Researcher: The target is a TRASH domain-containing protein from Bacillota, possibly one domain of a longer chain, and the binder is a nanobody.
Target sequence: MKLQEVDSSTSYHSGYGAGSGEVIREEYKCPCGNGKVIYEKDDIPGFKETNIYSTCKECDEKFEFGRGTAKEKK
Starting nanobody: QVQLVESGGGSVQPGESLRLSCQASGRLSSFRTVAWYRQAPGKQRELVARINSELLILYGDSAWGRFTISRDNTRNTVYLQMTSLNVEDTAVYYCNGRMKRSPSSDIFRMYWGRGTQVTVSS

Folding the sequences together gives this model.
Amino acid sequence: MKLQEVDSSTSYHSGYGAGSGEVIREEYKCPCGNGKVIYEKDDIPGFKETNIYSTCKECDEKFEFGRGTAKEKK
Amino acid sequence: QVQLVESGGGSVQPGESLRLSCQASGRLSSFRTVAWYRQAPGKQRELVARINSELLILYGDSAWGRFTISRDNTRNTVYLQMTSLNVEDTAVYYCNGRMKRSPSSDIFRMYWGRGTQVTVSS
């Protein structure tokens, strides 16, 4: 299923140690509507990571999340 | 499931030092990145420090020069050594871990501890 995007931003991280880079953040309404699904992509040397998680524990147990998407777990 | 449990918080006076520990219930080496974050009352959570599996470290602005993150995979523990503490360091400190969903994925699962309180007051 597709999720409703409710916010997005790009920020620049000034690194102390590893160096600087960009962080992209997108927020979506979770499937039950009581929380959010967060997509966060770091483009920082040594920390190039995509993180996707929910602030709703019930939805986190029921769904696997992609960028703006949710699939029921079996 | 993997759990992260912080300890070592407490009350100290300005200028003092404190060492926080975060113990993983599973293997710490499974986390690509481990970090400390903090949140003071009425403020947004902010990065304190991150350390990856190759021991590369990234500090937040507030921690630079005063705090040191380290990682001991054999003891399944992440540490935050804090020095020259001031009242602005008062916050709940959270341990965070990031683990790939699969070996070929660049998408991570994120795990959070419940936090440990640090209070700096005269």
């Amino acid at each position: 299923m597709k999720l409703q995007e409710v916010d997005s931003s790009t920020s620049y991280h000034s690194g102390y140690g590893a160096g600087s880079g960009e962080v992209i953040r997108e927020e979506y309404k979770c499937p039950c509507g009581n929380g959010k699904v967060i997509y966060e992509k770091d483009d920082i040397p040594g920390f190039k990571e995509t993180n996707i998680y929910s602030t709703c524990k019930e939805c986190d147990e029921k769904f696997e999340f992609g960028r703006g998407t949710a699939k029921e777990k079996k | 499931q993997v759990q992260l449990v912080e300890s070592g918080g407490g009350s100290v006076q300005p200028g003092e030092s404190l060492r926080l520990s975060c113990q993983a219930s599973g293997r710490l080496s499974s986390f690509r990145t481990v970090a400390w974050y903090r949140q003071a009352p009425g403020k947004q959570r902010e990065l304190v420090a991150r350390i990856n599996s190759e021991l590369l470290i990234l500090y937040g602005d507030s921690a630079w020069g005063r705090f040191t993150i380290s990682r001991d995979n054999t003891r399944n523990t992440v540490y935050l050594q804090m020095t020259s503490l001031n009242v602005e360091d008062t916050a709940v400190y959270y341990c965070n871990g990031r683990m790939k969903r699969s070996p070929s994925s660049d998408i991570f699962r994120m795990y959070w501890g419940r936090g440990t309180q640090v209070t700096v007051s005269s």
Every binding effect we discuss here comes from structure-based prediction; none has been measured. Numbers count straight along each chain as shown. Round 1 takes the starting design as the reference and makes one replacement, F108K, in CDR3. Does the F108K variant still hold onto the target as well as before, by prediction?

Modeller: No, it is predicted to hold on less well, so the starting design stays the reference. Neither version has a confidently modelled pose, so there are no trustworthy contacts to compare. K108 trades a large aromatic ring for a flexible, positively charged chain, and the lost aromatic surface may be what hurts.

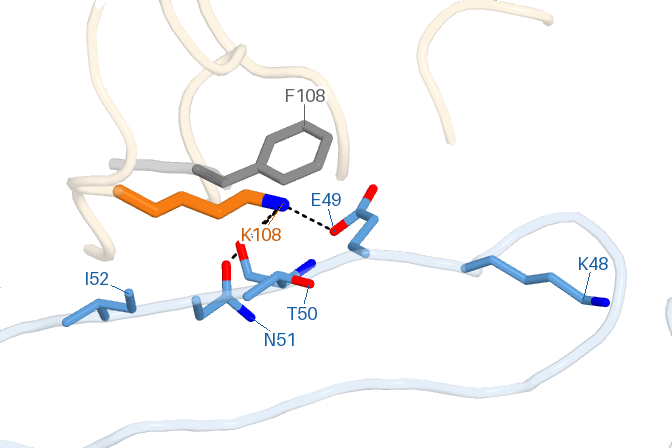
F108K, with the old side chain in gray, the new one in orange, and the target's K48, E49, T50, N51 and I52 in blue. Throughout, dashed lines are the polar contacts of just the one model drawn; the discussion ignores those that don't recur across predictions.

Researcher: Round 2 combines T33M in CDR1 with I107H and F108R in CDR3. Does the T33M/I107H/F108R variant weaken or strengthen the predicted association with the target?

Modeller: It weakens it, and the reference is unchanged. The model again gives no reliable pose before or after. F108R repeats the exchange of an aromatic ring for a positive charge, which fits the result for F108K, but T33M and I107H change at the same time, so the loss can't be pinned on any one of them.

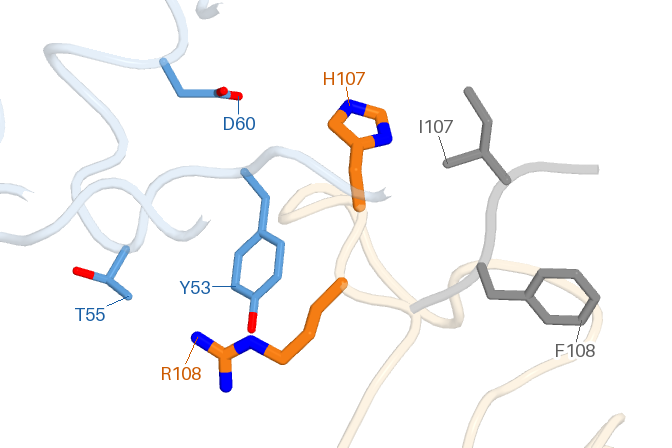
I107H and F108R, with the old binder laid onto the new pose, near the target's Y53, T55 and D60.

Researcher: Round 3 moves to CDR2 with R50Y, L56F and L58F. Does the R50Y/L56F/L58F variant weaken or strengthen the modelled grip on the target?

Modeller: It weakens it, so the starting design remains the reference. All three new side chains are aromatic, and R50Y also removes a positive charge. With no dependable pose on either side, the contacts can't say which change matters.

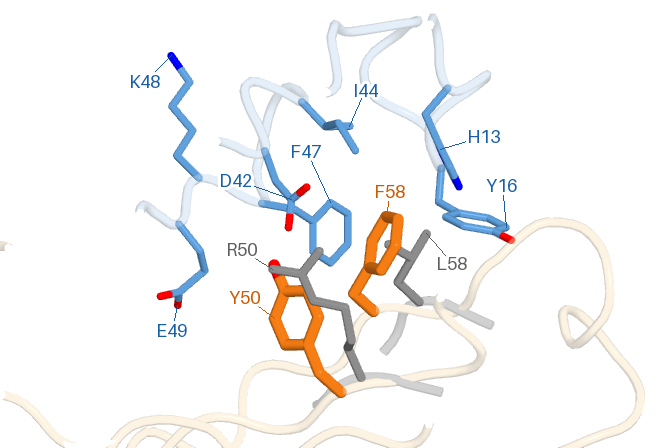
R50Y and L58F, drawn with the target's H13, Y16, D42, I44, F47, K48 and E49.

Researcher: Round 4 joins R50F and I57M in CDR2 with D106Y in CDR3. Pick the right word for the R50F/I57M/D106Y variant's predicted binding: stronger or weaker?

Modeller: Weaker; the reference stands. R50 loses its positive charge here too, as it does in R50Y, and D106Y removes a negative one. Losing the arginine could be a common cause, but each test of it comes with other replacements, and the pose is too uncertain to settle the point.

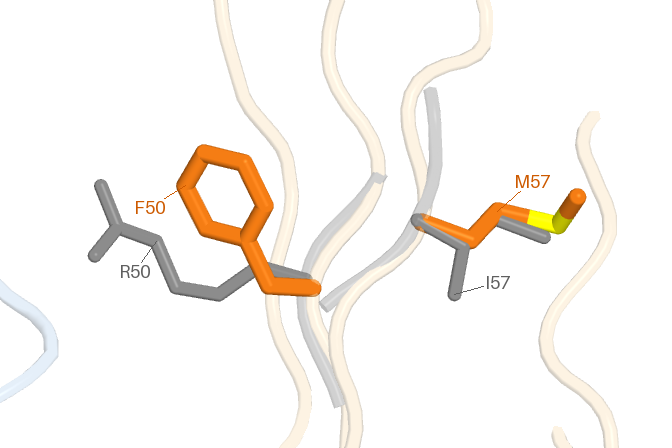
R50F and I57M, with the old binder laid onto the new pose and no target residue close enough to be drawn.

Researcher: Round 5 is a single CDR3 replacement, R101G. Is the R101G variant predicted to be worse at binding than the reference?

Modeller: Yes, worse, and it is not carried forward. Glycine removes the whole side chain, along with its charge and its hydrogen-bonding ability. Because R101G stands alone, the predicted loss belongs to this position, even though no confident pose shows what the arginine was touching.

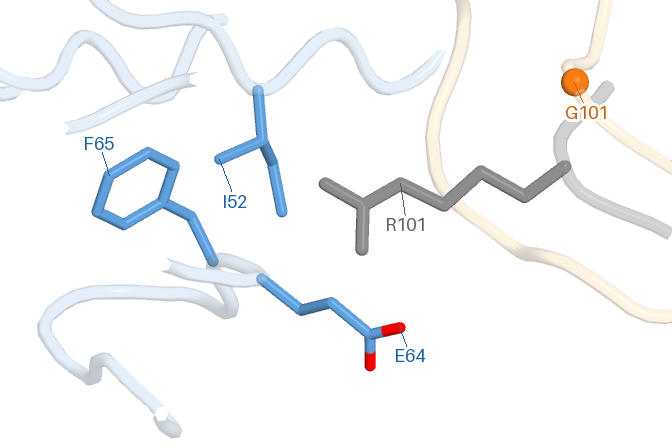
R101G, alongside the target's I52, E64 and F65.

Researcher: Round 6 tries R98M, also in CDR3. Does the R98M variant still hold on as well as before in the predictions?

Modeller: No, it is expected to hold on less well, and the starting design stays the reference. Methionine is uncharged and greasy where arginine is charged and polar. Neither model places this residue reliably, so the contacts leave the result unexplained.

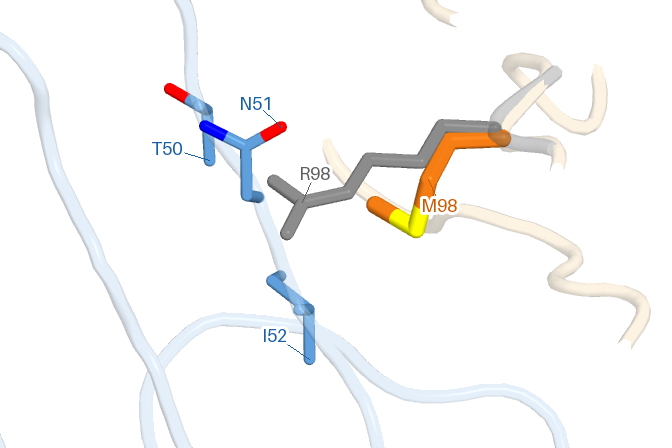
R98M, with the old binder laid onto the new pose, near the target's T50, N51 and I52.

Researcher: Round 7 is N52D in CDR2. Does the N52D variant weaken or strengthen the predicted association?

Modeller: It weakens it, so nothing changes in the reference. The two side chains are close in size, but aspartate is negatively charged where asparagine is neutral. That new charge is a plausible culprit, though without a trustworthy pose it can't be tied to a particular target residue.

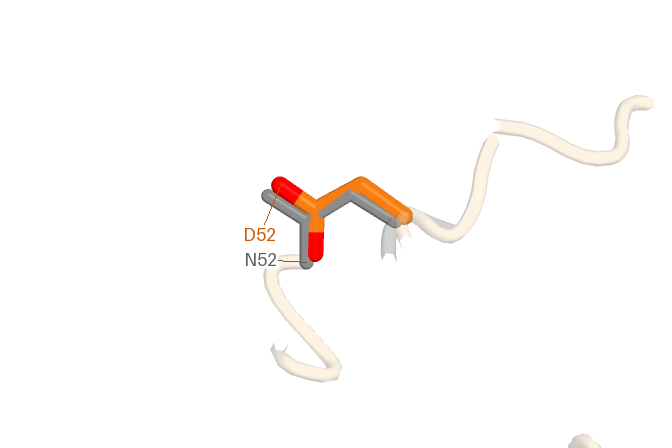
N52D, with the old binder laid onto the new pose and no target residue near enough to be drawn.

Researcher: Round 8 returns to position 98 with R98N. Does the R98N variant weaken or strengthen the computed grip?

Modeller: It strengthens it, and R98N becomes part of the new reference. The modelled N98 makes a hydrogen bond to the target's N51. Losing the arginine's charge can't be the whole story, since R98M loses it too and is predicted to be worse. Asparagine is polar and can hydrogen-bond through its side chain, while methionine can't, which probably separates the two.

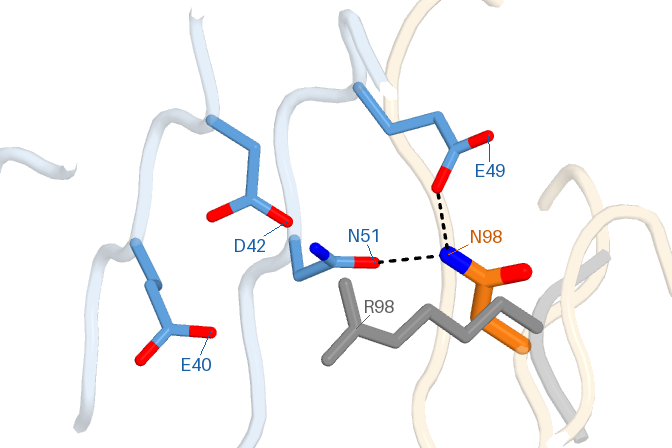
R98N, drawn with the target's E40, D42, E49 and N51.

Researcher: Round 9 builds on that design with L56I and I57W in CDR2 and M110P in CDR3. Pick the word for the L56I/I57W/M110P variant's predicted binding: stronger or weaker?

Modeller: Stronger, so all three replacements join the reference. L56 rests against the target's A18, whereas I56 sits against F47. W57 keeps the backbone-to-backbone hydrogen bond with A18 that I57 has, and adds contact with G17. At 110, methionine touches N51 and Y53, while proline touches Y53 and F65. Elsewhere, N98 now lies against N51, and W112 gains a hydrogen bond to D60. Tryptophan's large surface may help, but the three changes share the credit.

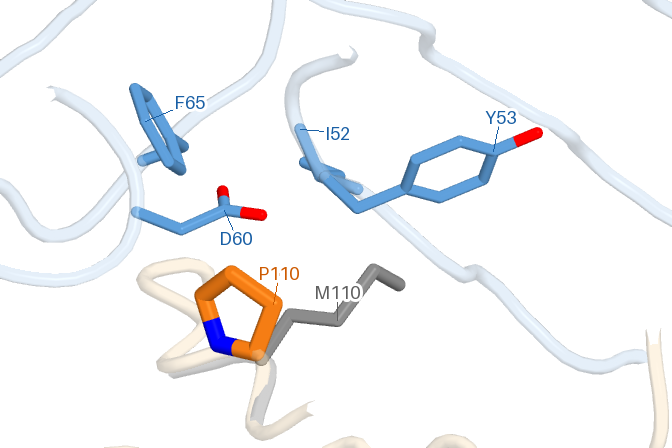
M110P, with the old binder laid onto the new pose, near the target's I52, Y53, D60 and F65.

Researcher: Round 10 is F108V. Is the F108V variant predicted to be worse than the reference?

Modeller: Yes, worse, and the reference keeps its phenylalanine. There, F108 lies against the target's T50 and I52, and its backbone hydrogen-bonds with the backbone of F65. The valine version has no confident pose. Valine is still greasy but much smaller and not aromatic, so greasiness alone is probably not enough at this position.

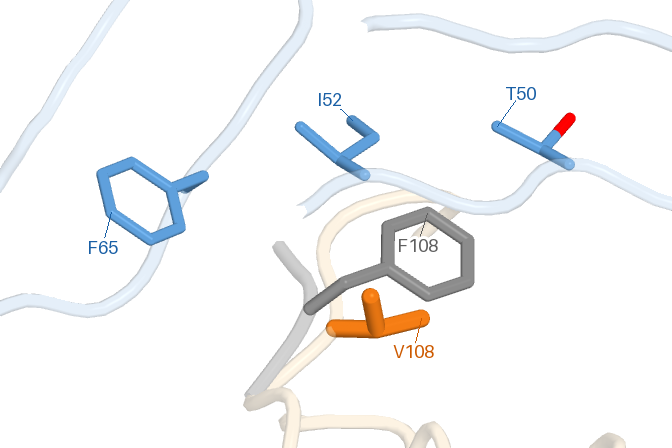
F108V, laid onto the earlier design's pose, with the target's T50, I52 and F65.

Researcher: Round 11 reverses a charge in CDR1 with R32E. Does the R32E variant still hold onto the target as well as before, by prediction?

Modeller: Yes, and far better; R32E enters the reference. This is surprising on charge alone, because R32 forms a salt bridge with the target's E49, and E32 merely sits against that same acidic residue. However, the whole pose shifts. T33 gives up a hydrogen bond to N51 but now hydrogen-bonds to E49 through both its side chain and its backbone, and it touches F47. Y37 loses a hydrogen bond to E40. The gain probably comes from the rearrangement rather than from E32's own contact, though the contacts don't fully account for its size.

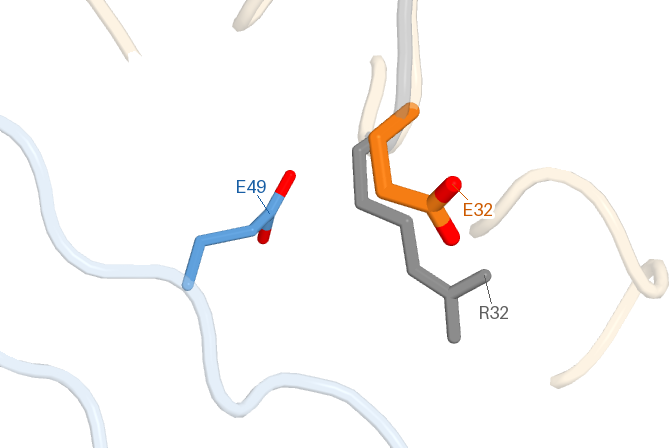
R32E, with the old binder laid onto the new pose, beside the target's E49.

Researcher: Round 12 is P110W in CDR3. Does the P110W variant weaken or strengthen the predicted association?

Modeller: It weakens it greatly, so proline stays. In the reference, P110 fits against the target's N51 and Y53. With tryptophan, the model no longer finds a confident pose. The likely problem is size: tryptophan is far bulkier than proline.

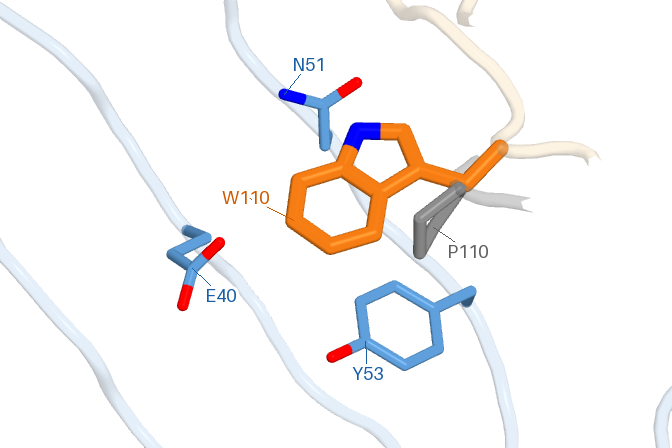
P110W, near the target's E40, N51 and Y53.

Researcher: Round 13 pairs L58Y and Y59M in CDR2 with R101Y in CDR3. Does the L58Y/Y59M/R101Y variant weaken or strengthen the modelled grip?

Modeller: It weakens it by a wide margin, and the reference holds. L58 nestles among the target's G15, Y16, A18 and F47, while Y59 pairs backbone to backbone with Y16. R101 forms a salt bridge with D60, hydrogen-bonds through its side chain to the backbones of I52 and D60, and touches F65, despite having the like-charged K73 nearby. The variant has no confident pose. Tyrosine can't replace the arginine's positive charge, which may be part of the loss, but the three effects aren't separated.

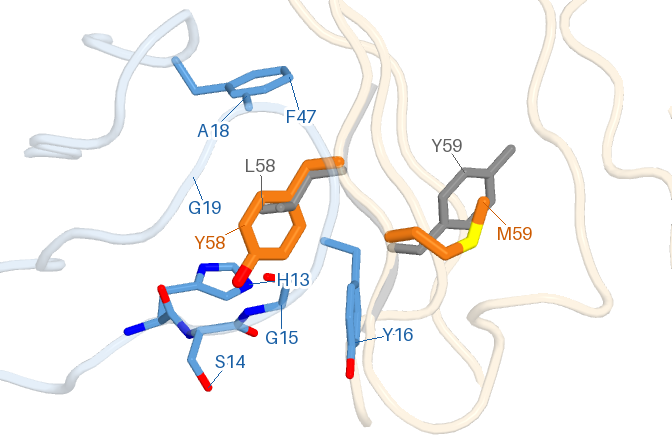
L58Y and Y59M, with the target's H13, S14, G15, Y16, A18, G19 and F47.

Researcher: Round 14 changes three CDR3 positions: N98R, R101P and R109Y. Pick the word for the N98R/R101P/R109Y variant's predicted binding: stronger or weaker?

Modeller: Much weaker, so none is kept. R101 and R109 both form salt bridges with the target's D60. R109 also hydrogen-bonds to N51 through its backbone and lies against Y53. N98 makes only slight contact with E49 and N51 since the pose shift. The variant's pose is unreliable. Removing both positive partners of D60 is a likely cause, though N98R may contribute.

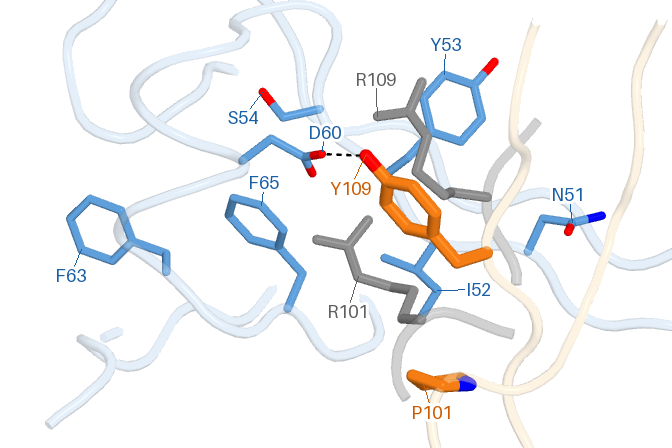
R101P and R109Y, near the target's N51, I52, Y53, S54, D60, F63 and F65.

Researcher: Round 15 is F108E. Is the F108E variant predicted to be worse than the reference?

Modeller: Yes, far worse; F108 stays. In the shifted pose, F108 lies against the target's E49 and N51, and its backbone hydrogen-bonds with the backbones of T50 and I52. No confident pose survives the change. Glutamate, like lysine, arginine and valine before it, lacks the aromatic ring, and that shared loss is the simplest explanation.

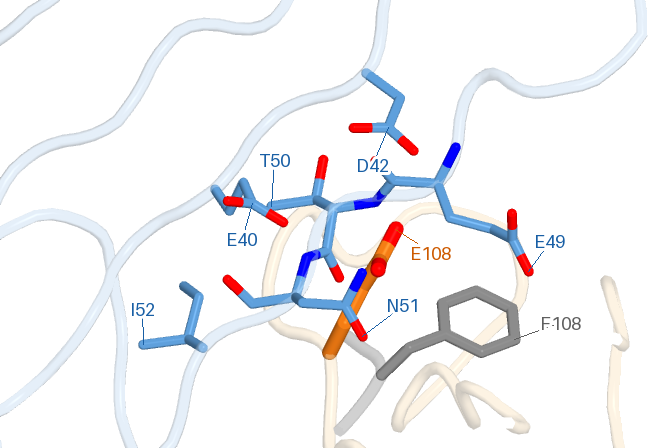
F108E, laid onto the earlier design's pose, with the target's E40, D42, E49, T50, N51 and I52.

Researcher: Round 16 combines R50Y and Y59L in CDR2 with R109W in CDR3. Does the R50Y/Y59L/R109W variant hold on as well as before in the predictions?

Modeller: No, it is predicted to hold on far less well, and the reference is unchanged. R50 forms a salt bridge with the target's D42 and rests on F47; R109 forms one with D60. Both replacements are uncharged, so both salt bridges become impossible, a probable reason for the loss. Y59L changes as well, and the variant has no confident pose, so the shares stay unknown.

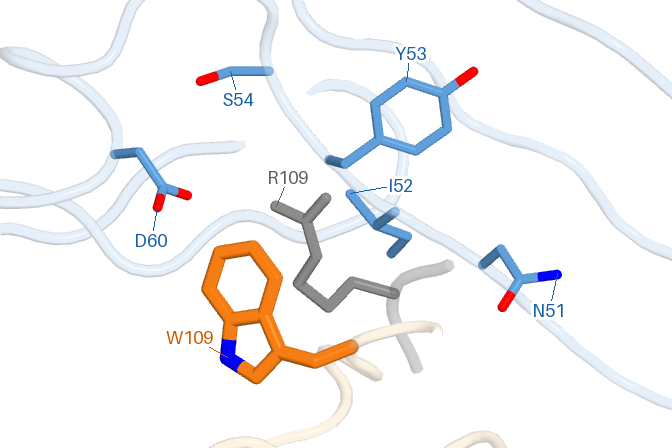
R109W, drawn with the target's N51, I52, Y53, S54 and D60.

Researcher: Round 17 puts N98R, R101P and I107V together in CDR3. Does the N98R/R101P/I107V variant weaken or strengthen the predicted association?

Modeller: It weakens it severely, so the reference stands. I107 lies against the target's T50 and I52, and valine is only slightly smaller. Proline at 101 can't form the arginine's salt bridge with D60, which is the likelier source of trouble. Still, N98R and R101P also appear together in round 14, so neither is isolated, and the pose is again uncertain.

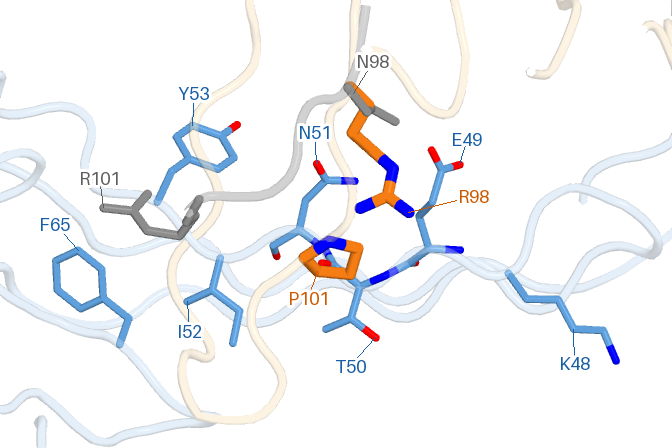
N98R and R101P, laid onto the earlier design's pose, near the target's K48, E49, T50, N51, I52, Y53 and F65.

Researcher: Which design finishes as the overall best, and what does this target want from a binder?

Modeller: The best is the reference set in round 11, carrying R98N, L56I, I57W, M110P and R32E. It is predicted to bind far better than the starting design, with a confident modelled interface.
Final nanobody: QVQLVESGGGSVQPGESLRLSCQASGRLSSFETVAWYRQAPGKQRELVARINSELIWLYGDSAWGRFTISRDNTRNTVYLQMTSLNVEDTAVYYCNGNMKRSPSSDIFRPYWGRGTQVTVSS

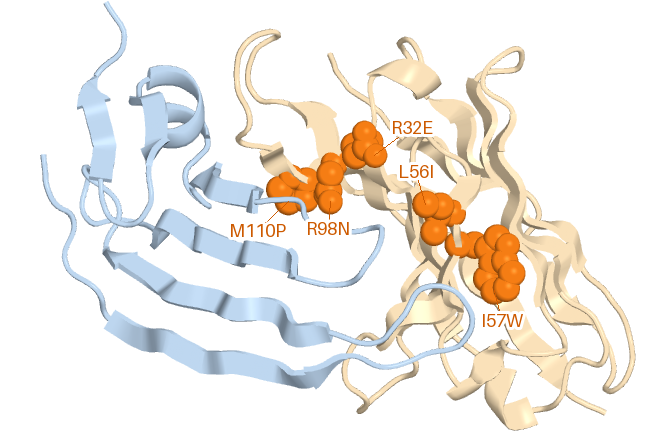
The whole final complex, with the target in pale blue, the binder in pale orange, and the side chains that differ from the start as orange spheres.

Researcher: Which positions carry the interface, and what should be avoided?

Modeller: The predictions favor positive charge facing the target's acidic residues: R50 toward D42, and R101 and R109 toward D60. R101G is the only one of these losses tested alone; the others come in combinations. Position 108 favors phenylalanine, since lysine, valine and glutamate each fail alone and arginine fails in a group.

Around the target's Y16, G17, A18 and F47, the model favors greasy contact from W57 and L58, though their effects are never isolated. N52 is best left neutral: its side chain hydrogen-bonds to the backbone of G46, and N52D is predicted to be worse. Position 110 favors compact proline over tryptophan. T33 and I107 also make contacts worth keeping, but they are tested only in groups.

Asparagine at 98 helps at first, yet touches little in the final pose, so its lasting value is unclear. E32 is favored in this design, but it sits beside an acidic residue and should not be read as a general rule. The changes to avoid are losing the arginines, shrinking or charging position 108, and forcing bulk into position 110.